The target is the DUF7508 domain-containing protein from the TACK group.

Target sequence: MLNRDNTWSDWLDFNEETISKIPQSAGVYMMHASMKILFIGGSENIKKSIQEKEKEPCISKATRVRYMQTGSYEQVSEDLIKDYQDRHEGNIPQCMSVG

Starting binder sequence: GLYYIYDAKTDTIKEASKSEVKGLSAEELKKALSGNVPVYDLPDADEKTVQKYARQVVKSGKPVVLRDGDYIYLLRYDPSSNSVFIVQEDN

The two are predicted to dock like this:
């Protein structure tokens, strides 16, 4: 299924096979495990950023990932984090304070 | 959506595919919200909390909806497998 700009992908398995299929494009992404969002990120190259983050001990526990292609990744990622904080008493996702 | 199965025999929740939860979907969750299915608003629906409600669903056989700031869930008993099928959607 093609993933269009400003639309979230489905939640995908967080493994090497899936990551290999993620486009090398600007956008935002989220890692997820145990019913919780662990990390929210944005990059001009989401595939490379996700590959780098996969190696971090906290994020490596994730089982699912989703992404959204957007050229506005800095603003969109800031908005996503702010929205998360609004819902979570000002807290950021648990894997973001470590890295 | 994300899908899970609670297995009453092992008292565990595992990740599942959409096909494994036999008809459980975002549409069924929407329908439950407009019906008489109990809705529990929770500050944080972590896996342990969802597990607690799944045990109650096994006992009652009746579905429930859980809702926190991030997600909304439908928990539905499957008598053929003695399991609870769970769909998790963005809230």
């Amino acid at each position: 299924m093609l993933n269009r700009d400003n639309t979230w992908s489905d939640w995908l398995d967080f493994n090497e096979e899936t990551i290999s299929k993620i486009p090398q494009s600007a956008g935002v992404y989220m890692m997820h495990a145990s019913m919780k969002i662990l990390f929210i990120g944005g990059s001009e190259n989401i595939k490379k950023s996700i590959q780098e983050k996969e190696k971090e001990p906290c994020i490596s526990k994730a089982t699912r990932v989703r992404y959204m292609q957007t050229g506005s990744y800095e603003q969109v990622s800031e908005d996503l984090i702010k929205d998360y904080q609004d819902r979570h008493e000002g807290n950021i996702p648990q894997c973001m304070s470590v890295g | 959506g994300l899908y899970y199965i609670y297995d009453a025999k092992t008292d565990t929740i595992k990740e599942a595919s959409k096909s494994e939860v036999k008809g459980l979907s975002a549409e069924e969750l929407k329908k439950a919200l407009s019906g008489n299915v109990p809705v529990y608003d929770l500050p944080d629906a972590d896996e342990k909390t969802v597990q607690k409600y799944a045990r109650q669903v096994v006992k009652s056989g009746k579905p429930v909806v859980l809702r926190d700031g991030d997600y909304i869930y439908l928990l539905r008993y499957d008598p053929s497998s003695n399991s609870v099928f769970i769909v998790q959607e963005d809230n």

All structures and binding effects described here are computer predictions, not measurements.

Tyr4Phe+Gly69Asp changes a binder strand residue lying against the target's Met35 and a loop residue whose backbone hydrogen-bonds to the target's Arg87. Does this mutant disrupt association with the target? Yes, predicted association is weaker. Phe4 still meets Met35, while Asp69 rests on Arg87 without the hydrogen bond. Either replacement could be responsible, and the starting design remains the incumbent, the best so far.

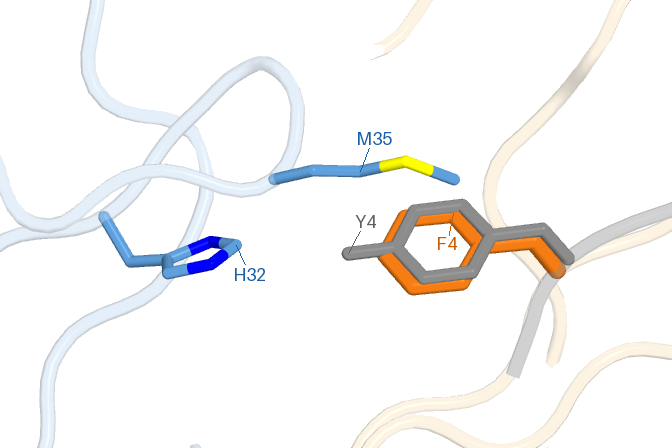
Tyr4Phe near the target's His32 and Met35, with the old side chain gray, the new one orange and target residues blue. These views use one predicted model apiece and draw its polar contacts as dashes; the text counts only contacts that most of the models share.

Gly69Lys changes only the loop glycine bonded to the target's Arg87. In the model, does it tighten or loosen the complex? It tightens the complex, and this mutant becomes the incumbent. Lys69 lies along Arg87 without the backbone bond. Both are positively charged, so any benefit may come from lysine's long hydrocarbon stem.

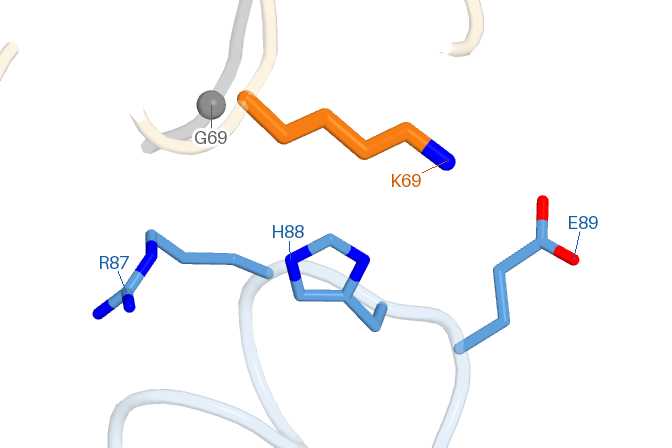
Gly69Lys near the target's Arg87, His88 and Glu89.

Glu15Tyr replaces a binder strand residue that touches the target's Thr63 and Arg64, with a hydrogen bond to the first and a salt bridge to the second. Is it likely to hurt the interaction? Yes, it is predicted to hurt. Tyr15 keeps the Thr63 bond and adds one to the backbone of the target's Ser34, but this apparently cannot make up for the lost charge pair.

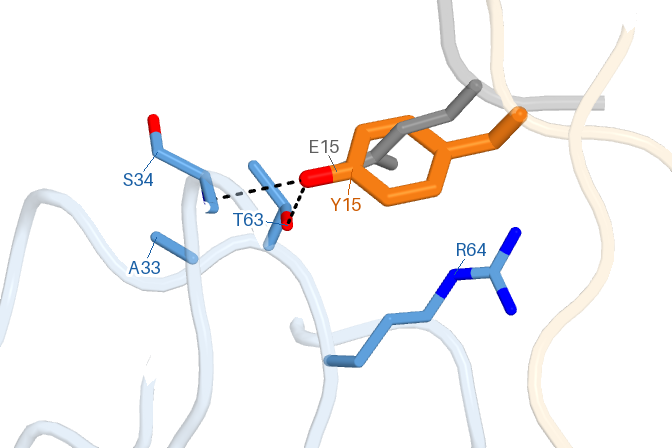
Glu15Tyr near the target's Ala33, Ser34, Thr63 and Arg64.

Asp44Tyr alters a binder loop residue that, in the incumbent, only grazes the target's His88. Is it an upgrade? No, a predicted downgrade. Tyr44 merely brushes the target's Lys36. Asp44 formed a salt bridge with that lysine in the starting design, so its negative charge may still be useful.

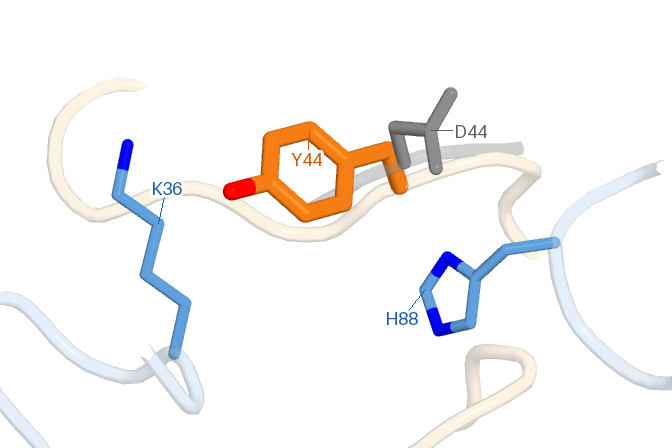
Asp44Tyr near the target's Lys36 and His88.

Asp70Ile replaces a binder loop residue that forms a salt bridge with the target's Arg87 and lies against His88, hydrogen-bonding to it. Does this undermine what the incumbent does well? Yes, severely in the model, which finds no reliable arrangement for the complex. Isoleucine's side chain can supply neither polar interaction, which probably explains the loss.

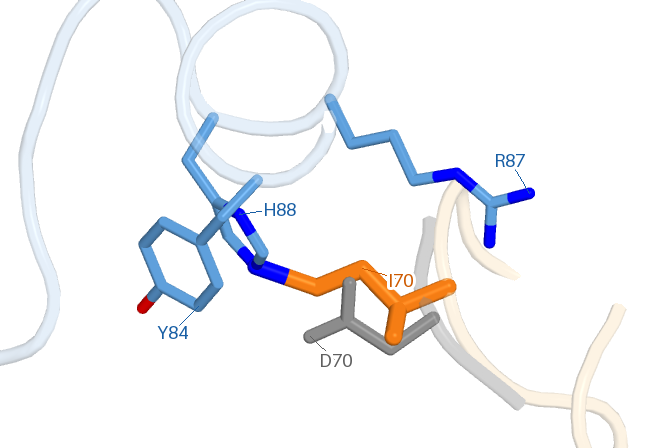
Asp70Ile near the target's Tyr84, Arg87 and His88.

Asp90Tyr acts on the binder's last strand, where the aspartate pairs with the target's Arg66. How well does this mutant bind? Far less well than the incumbent, by prediction. Tyr90 touches the target's Met30, Ile37 and Arg66 and hydrogen-bonds to Arg87, yet this wider reach seems a poor substitute for the salt bridge.

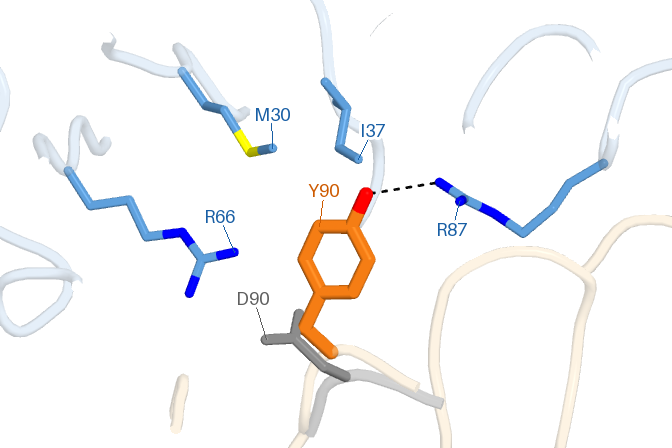
Asp90Tyr near the target's Met30, Ile37, Arg66 and Arg87.

Ala45Val+Gln88Asp changes a binder loop residue skimming the target's Lys36 and a strand residue that touches the target's Met35 and hydrogen-bonds to its backbone. Does the pair disrupt association? Yes, predicted association is badly disrupted, with no dependable bound structure. A shorter, charged aspartate may be unable to do the glutamine's job, though Val45 could also be at fault.

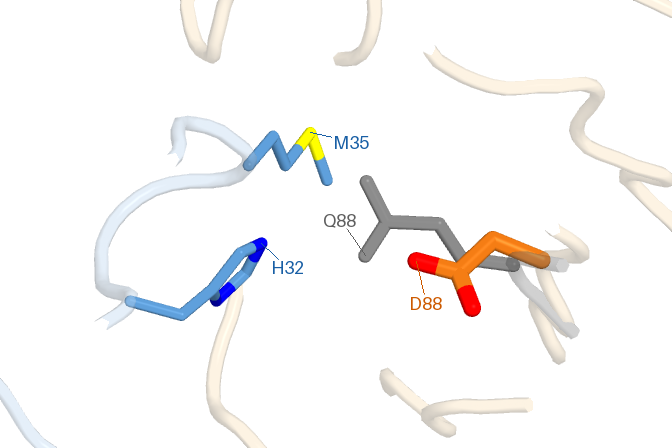
Gln88Asp near the target's His32 and Met35.

Ala45Tyr puts a ring at the loop position that skims the target's Lys36. Does it tighten or loosen the complex? Neither; the modelled complex is about as tight as before, and the incumbent stays. Tyr45 rests against the target's Lys36 and His88, so there seems to be room for bulk here but little reward.

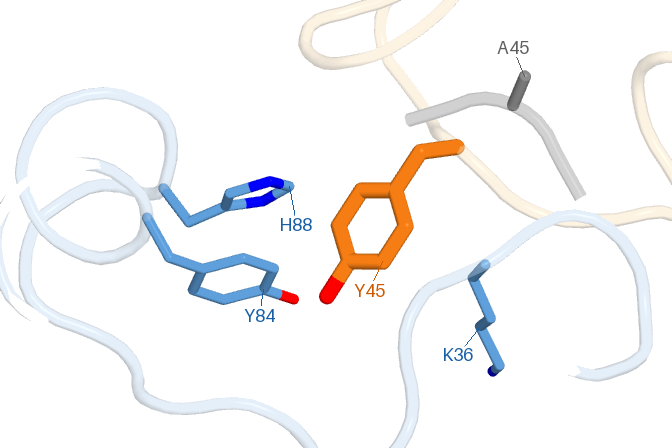
Ala45Tyr near the target's Lys36, Tyr84 and His88.

Tyr71Met replaces a binder strand residue that sits against the target's His32 and hydrogen-bonds to it. Is this likely to hurt the interaction? Yes, the predicted harm is large, and the model cannot place the binder with confidence. A flexible methionine probably lacks the flat surface that a ring offers the histidine.

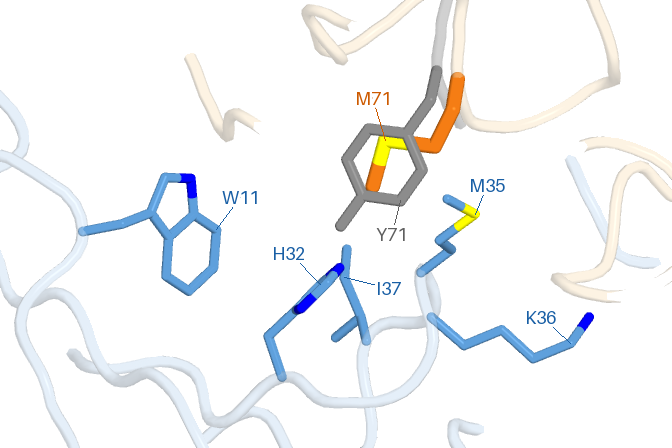
Tyr71Met near the target's Trp11, His32, Met35, Lys36 and Ile37.

Leu2Tyr changes a residue on the binder's first strand that nestles among the target's Trp11, His32 and Arg64. Is it an upgrade? No, a steep predicted downgrade, leaving no trustworthy binding arrangement. Tyrosine may be too large or rigid for the space leucine fills.

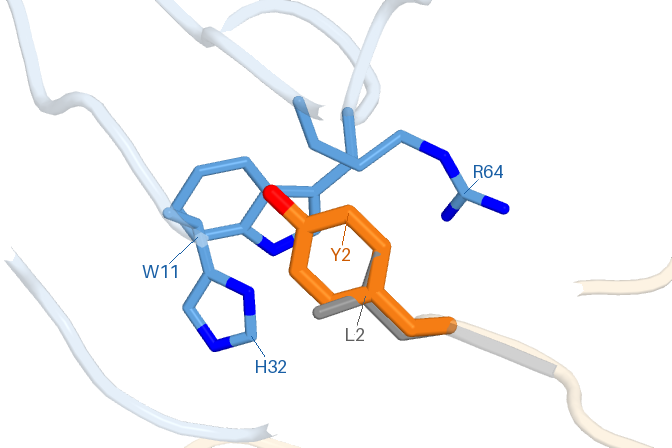
Leu2Tyr overlaid on the earlier design's pose, near the target's Trp11, His32 and Arg64.

Tyr4Phe, now on its own, removes the hydroxyl from a binder ring lying against the target's Met35. Does it undermine the incumbent? Yes, it weakens predicted binding. Phe4 keeps its contact, while the binder's Gln88 stops packing against Met35 and gains a hydrogen bond to the target's His32. That shift might account for the decline.

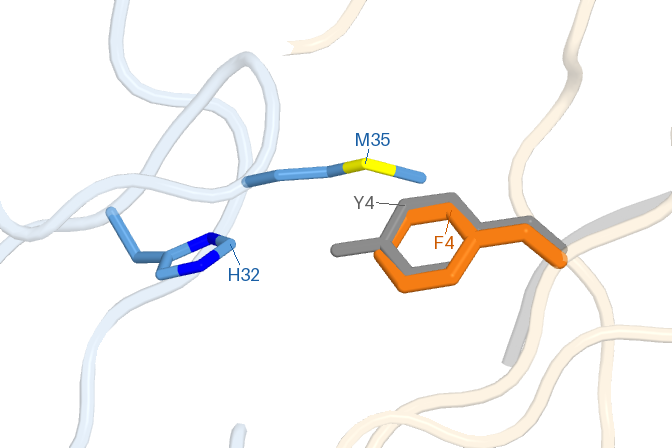
Tyr4Phe near the target's His32 and Met35.

Gly1Glu+Val50Met changes the binder's first residue, which hardly reaches the target's Trp11, and a helix residue touching the target's Met35. How well does this mutant bind? Less well than the incumbent, the model predicts. Glu1 stays peripheral and Met50 still meets Met35, but the binder's Gln88 loses its hold on that residue. Crowding by Met50 is plausible, although neither replacement is tested alone.

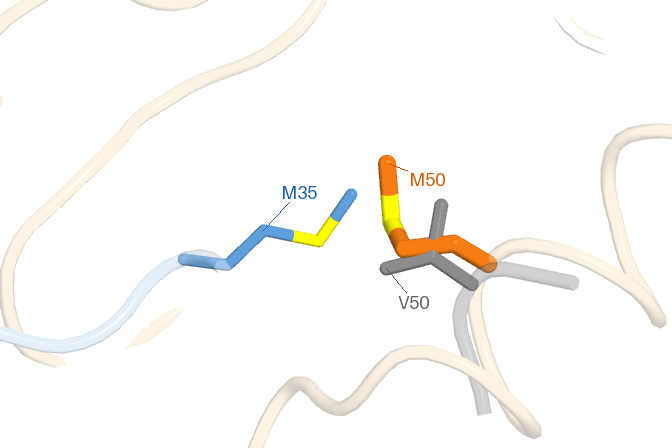
Val50Met near the target's Met35.

Tyr71Phe removes the hydroxyl from the binder ring that touches and hydrogen-bonds to the target's His32. Does it disrupt association? No, predicted association improves, making this mutant the incumbent. Phe71 contacts both His32 and the target's Ile37, and the binder's Gln88 now hydrogen-bonds to His32. The site appears to prefer a nonpolar ring, with the glutamine satisfying the histidine.

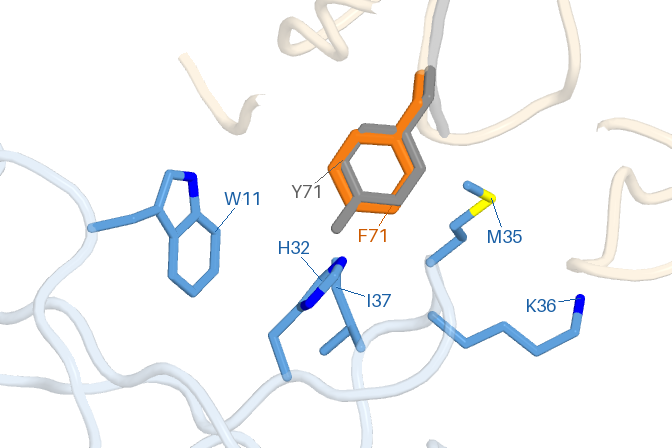
Tyr71Phe near the target's Trp11, His32, Met35, Lys36 and Ile37.

Leu2Phe returns to the binder leucine tucked among the target's Trp11, His32 and Arg64. Does it tighten or loosen the modelled complex? It loosens the complex greatly, and no credible bound structure emerges. Since phenylalanine fares as poorly as tyrosine, the trouble is probably the ring's size or shape rather than a hydroxyl.

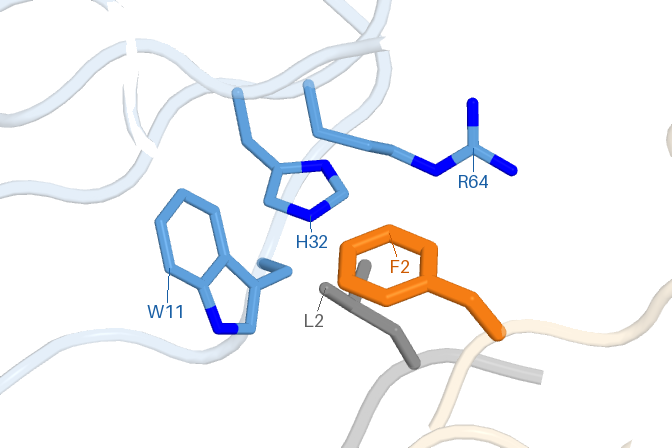
Leu2Phe near the target's Trp11, His32 and Arg64.

Tyr4Phe+Asp46Glu changes the binder ring on the target's Met35 and a loop residue just brushing Met35 and Lys36. Is this likely to hurt the interaction? No, it is predicted to help, and both replacements join the incumbent. Phe4 stays on Met35, and Glu46 only grazes Lys36. The binder's Glu47 now touches Met35 and its Asp70 touches the target's Ile37, though its Ala45 loses a backbone bond to Lys36. Tyr4Phe alone was unfavorable earlier, so the gain could reflect Glu46, the pairing, or the presence of Phe71.

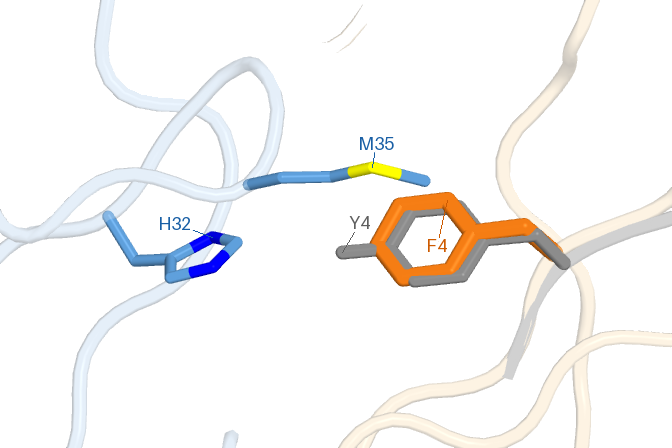
Tyr4Phe near the target's His32 and Met35.

Phe71Tyr restores the hydroxyl to the binder ring resting on the target's His32 and Ile37. Is it an upgrade? No, a large predicted downgrade. Tyr71 keeps both contacts but does not regain its hydrogen bond. The binder's Asp70 loses its contact with Ile37, and its Tyr73 and Gln88 stop packing against the target's Met35, suggesting that the hydroxyl unsettles its neighbors.

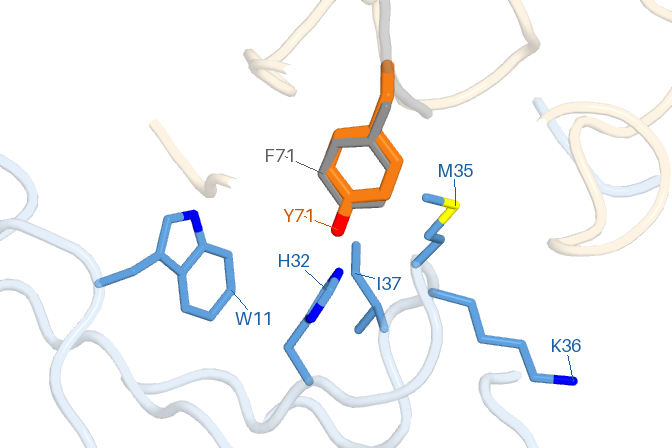
Phe71Tyr near the target's Trp11, His32, Met35, Lys36 and Ile37.

Ile13Tyr replaces a binder strand residue in contact with the target's Met35. Does it undermine the incumbent? Yes, modelled binding weakens. Tyr13 still reaches Met35, but the binder's Glu47 trades its Met35 contact for a hydrogen bond to the target's Ser34. The larger ring may disturb the fit around the methionine.

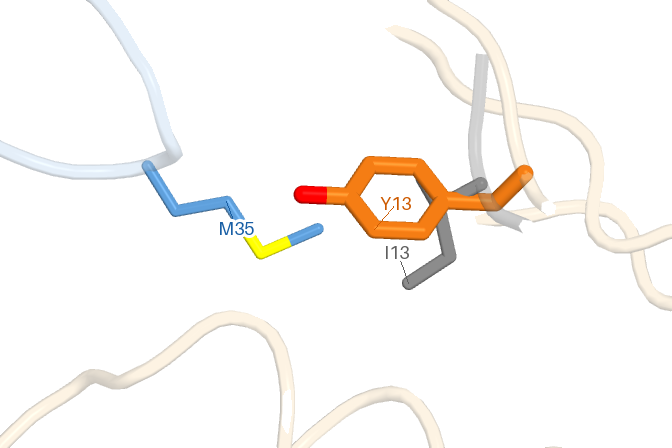
Ile13Tyr near the target's Met35.

Glu46Trp changes the binder loop residue at the fringe of the target's Lys36. How well does this mutant bind? Less well than the incumbent, according to the prediction. Trp46 makes fuller contact with Lys36, but perhaps a negative charge near that lysine is worth more than the added surface.

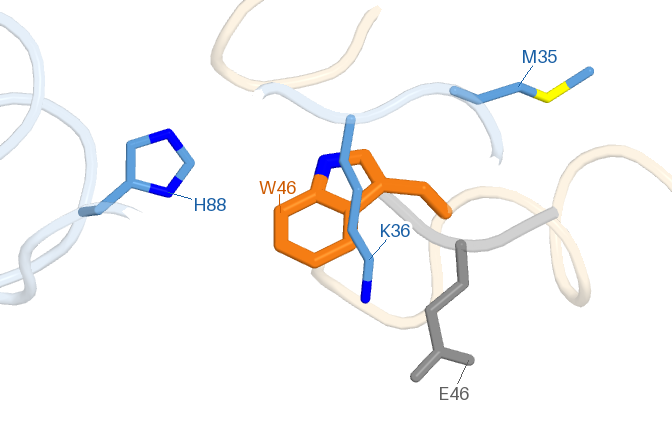
Glu46Trp near the target's Met35, Lys36 and His88.

The best design overall carries Tyr4Phe+Asp46Glu+Gly69Lys+Tyr71Phe. It is predicted to bind far better than the starting design, with a confidently modelled interface.

Final binder sequence: GLYFIYDAKTDTIKEASKSEVKGLSAEELKKALSGNVPVYDLPDAEEKTVQKYARQVVKSGKPVVLRDKDFIYLLRYDPSSNSVFIVQEDN

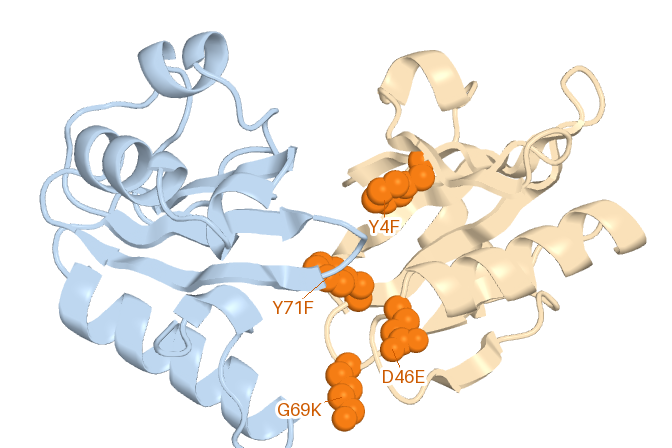
The final complex, with the target pale blue, the binder pale orange and side chains that differ from the start as orange spheres.

The predictions favor a binder that surrounds the target's Met35 closely, here with Phe4, Ile13, Glu47, Val50, Tyr73 and Gln88, the last also hydrogen-bonding to the target's His32 and Met35 backbone. They favor leucine over an aromatic residue at binder position 2, beside the target's Trp11. At position 71 they favor phenylalanine over tyrosine or methionine, against the target's His32 and Ile37.

Around this core, the model prefers acidic partners for the target's arginines: Glu15 for Arg64, Asp70 for Arg87 and Asp90 for Arg66. It also prefers lysine to glycine at binder position 69, alongside the target's Arg87 and His88, and acids to rings at positions 44 and 46. The changes to avoid are those that give up a salt bridge or add bulk at position 2 or around the target's Met35. Extra contact from a large side chain does not by itself mean better predicted binding.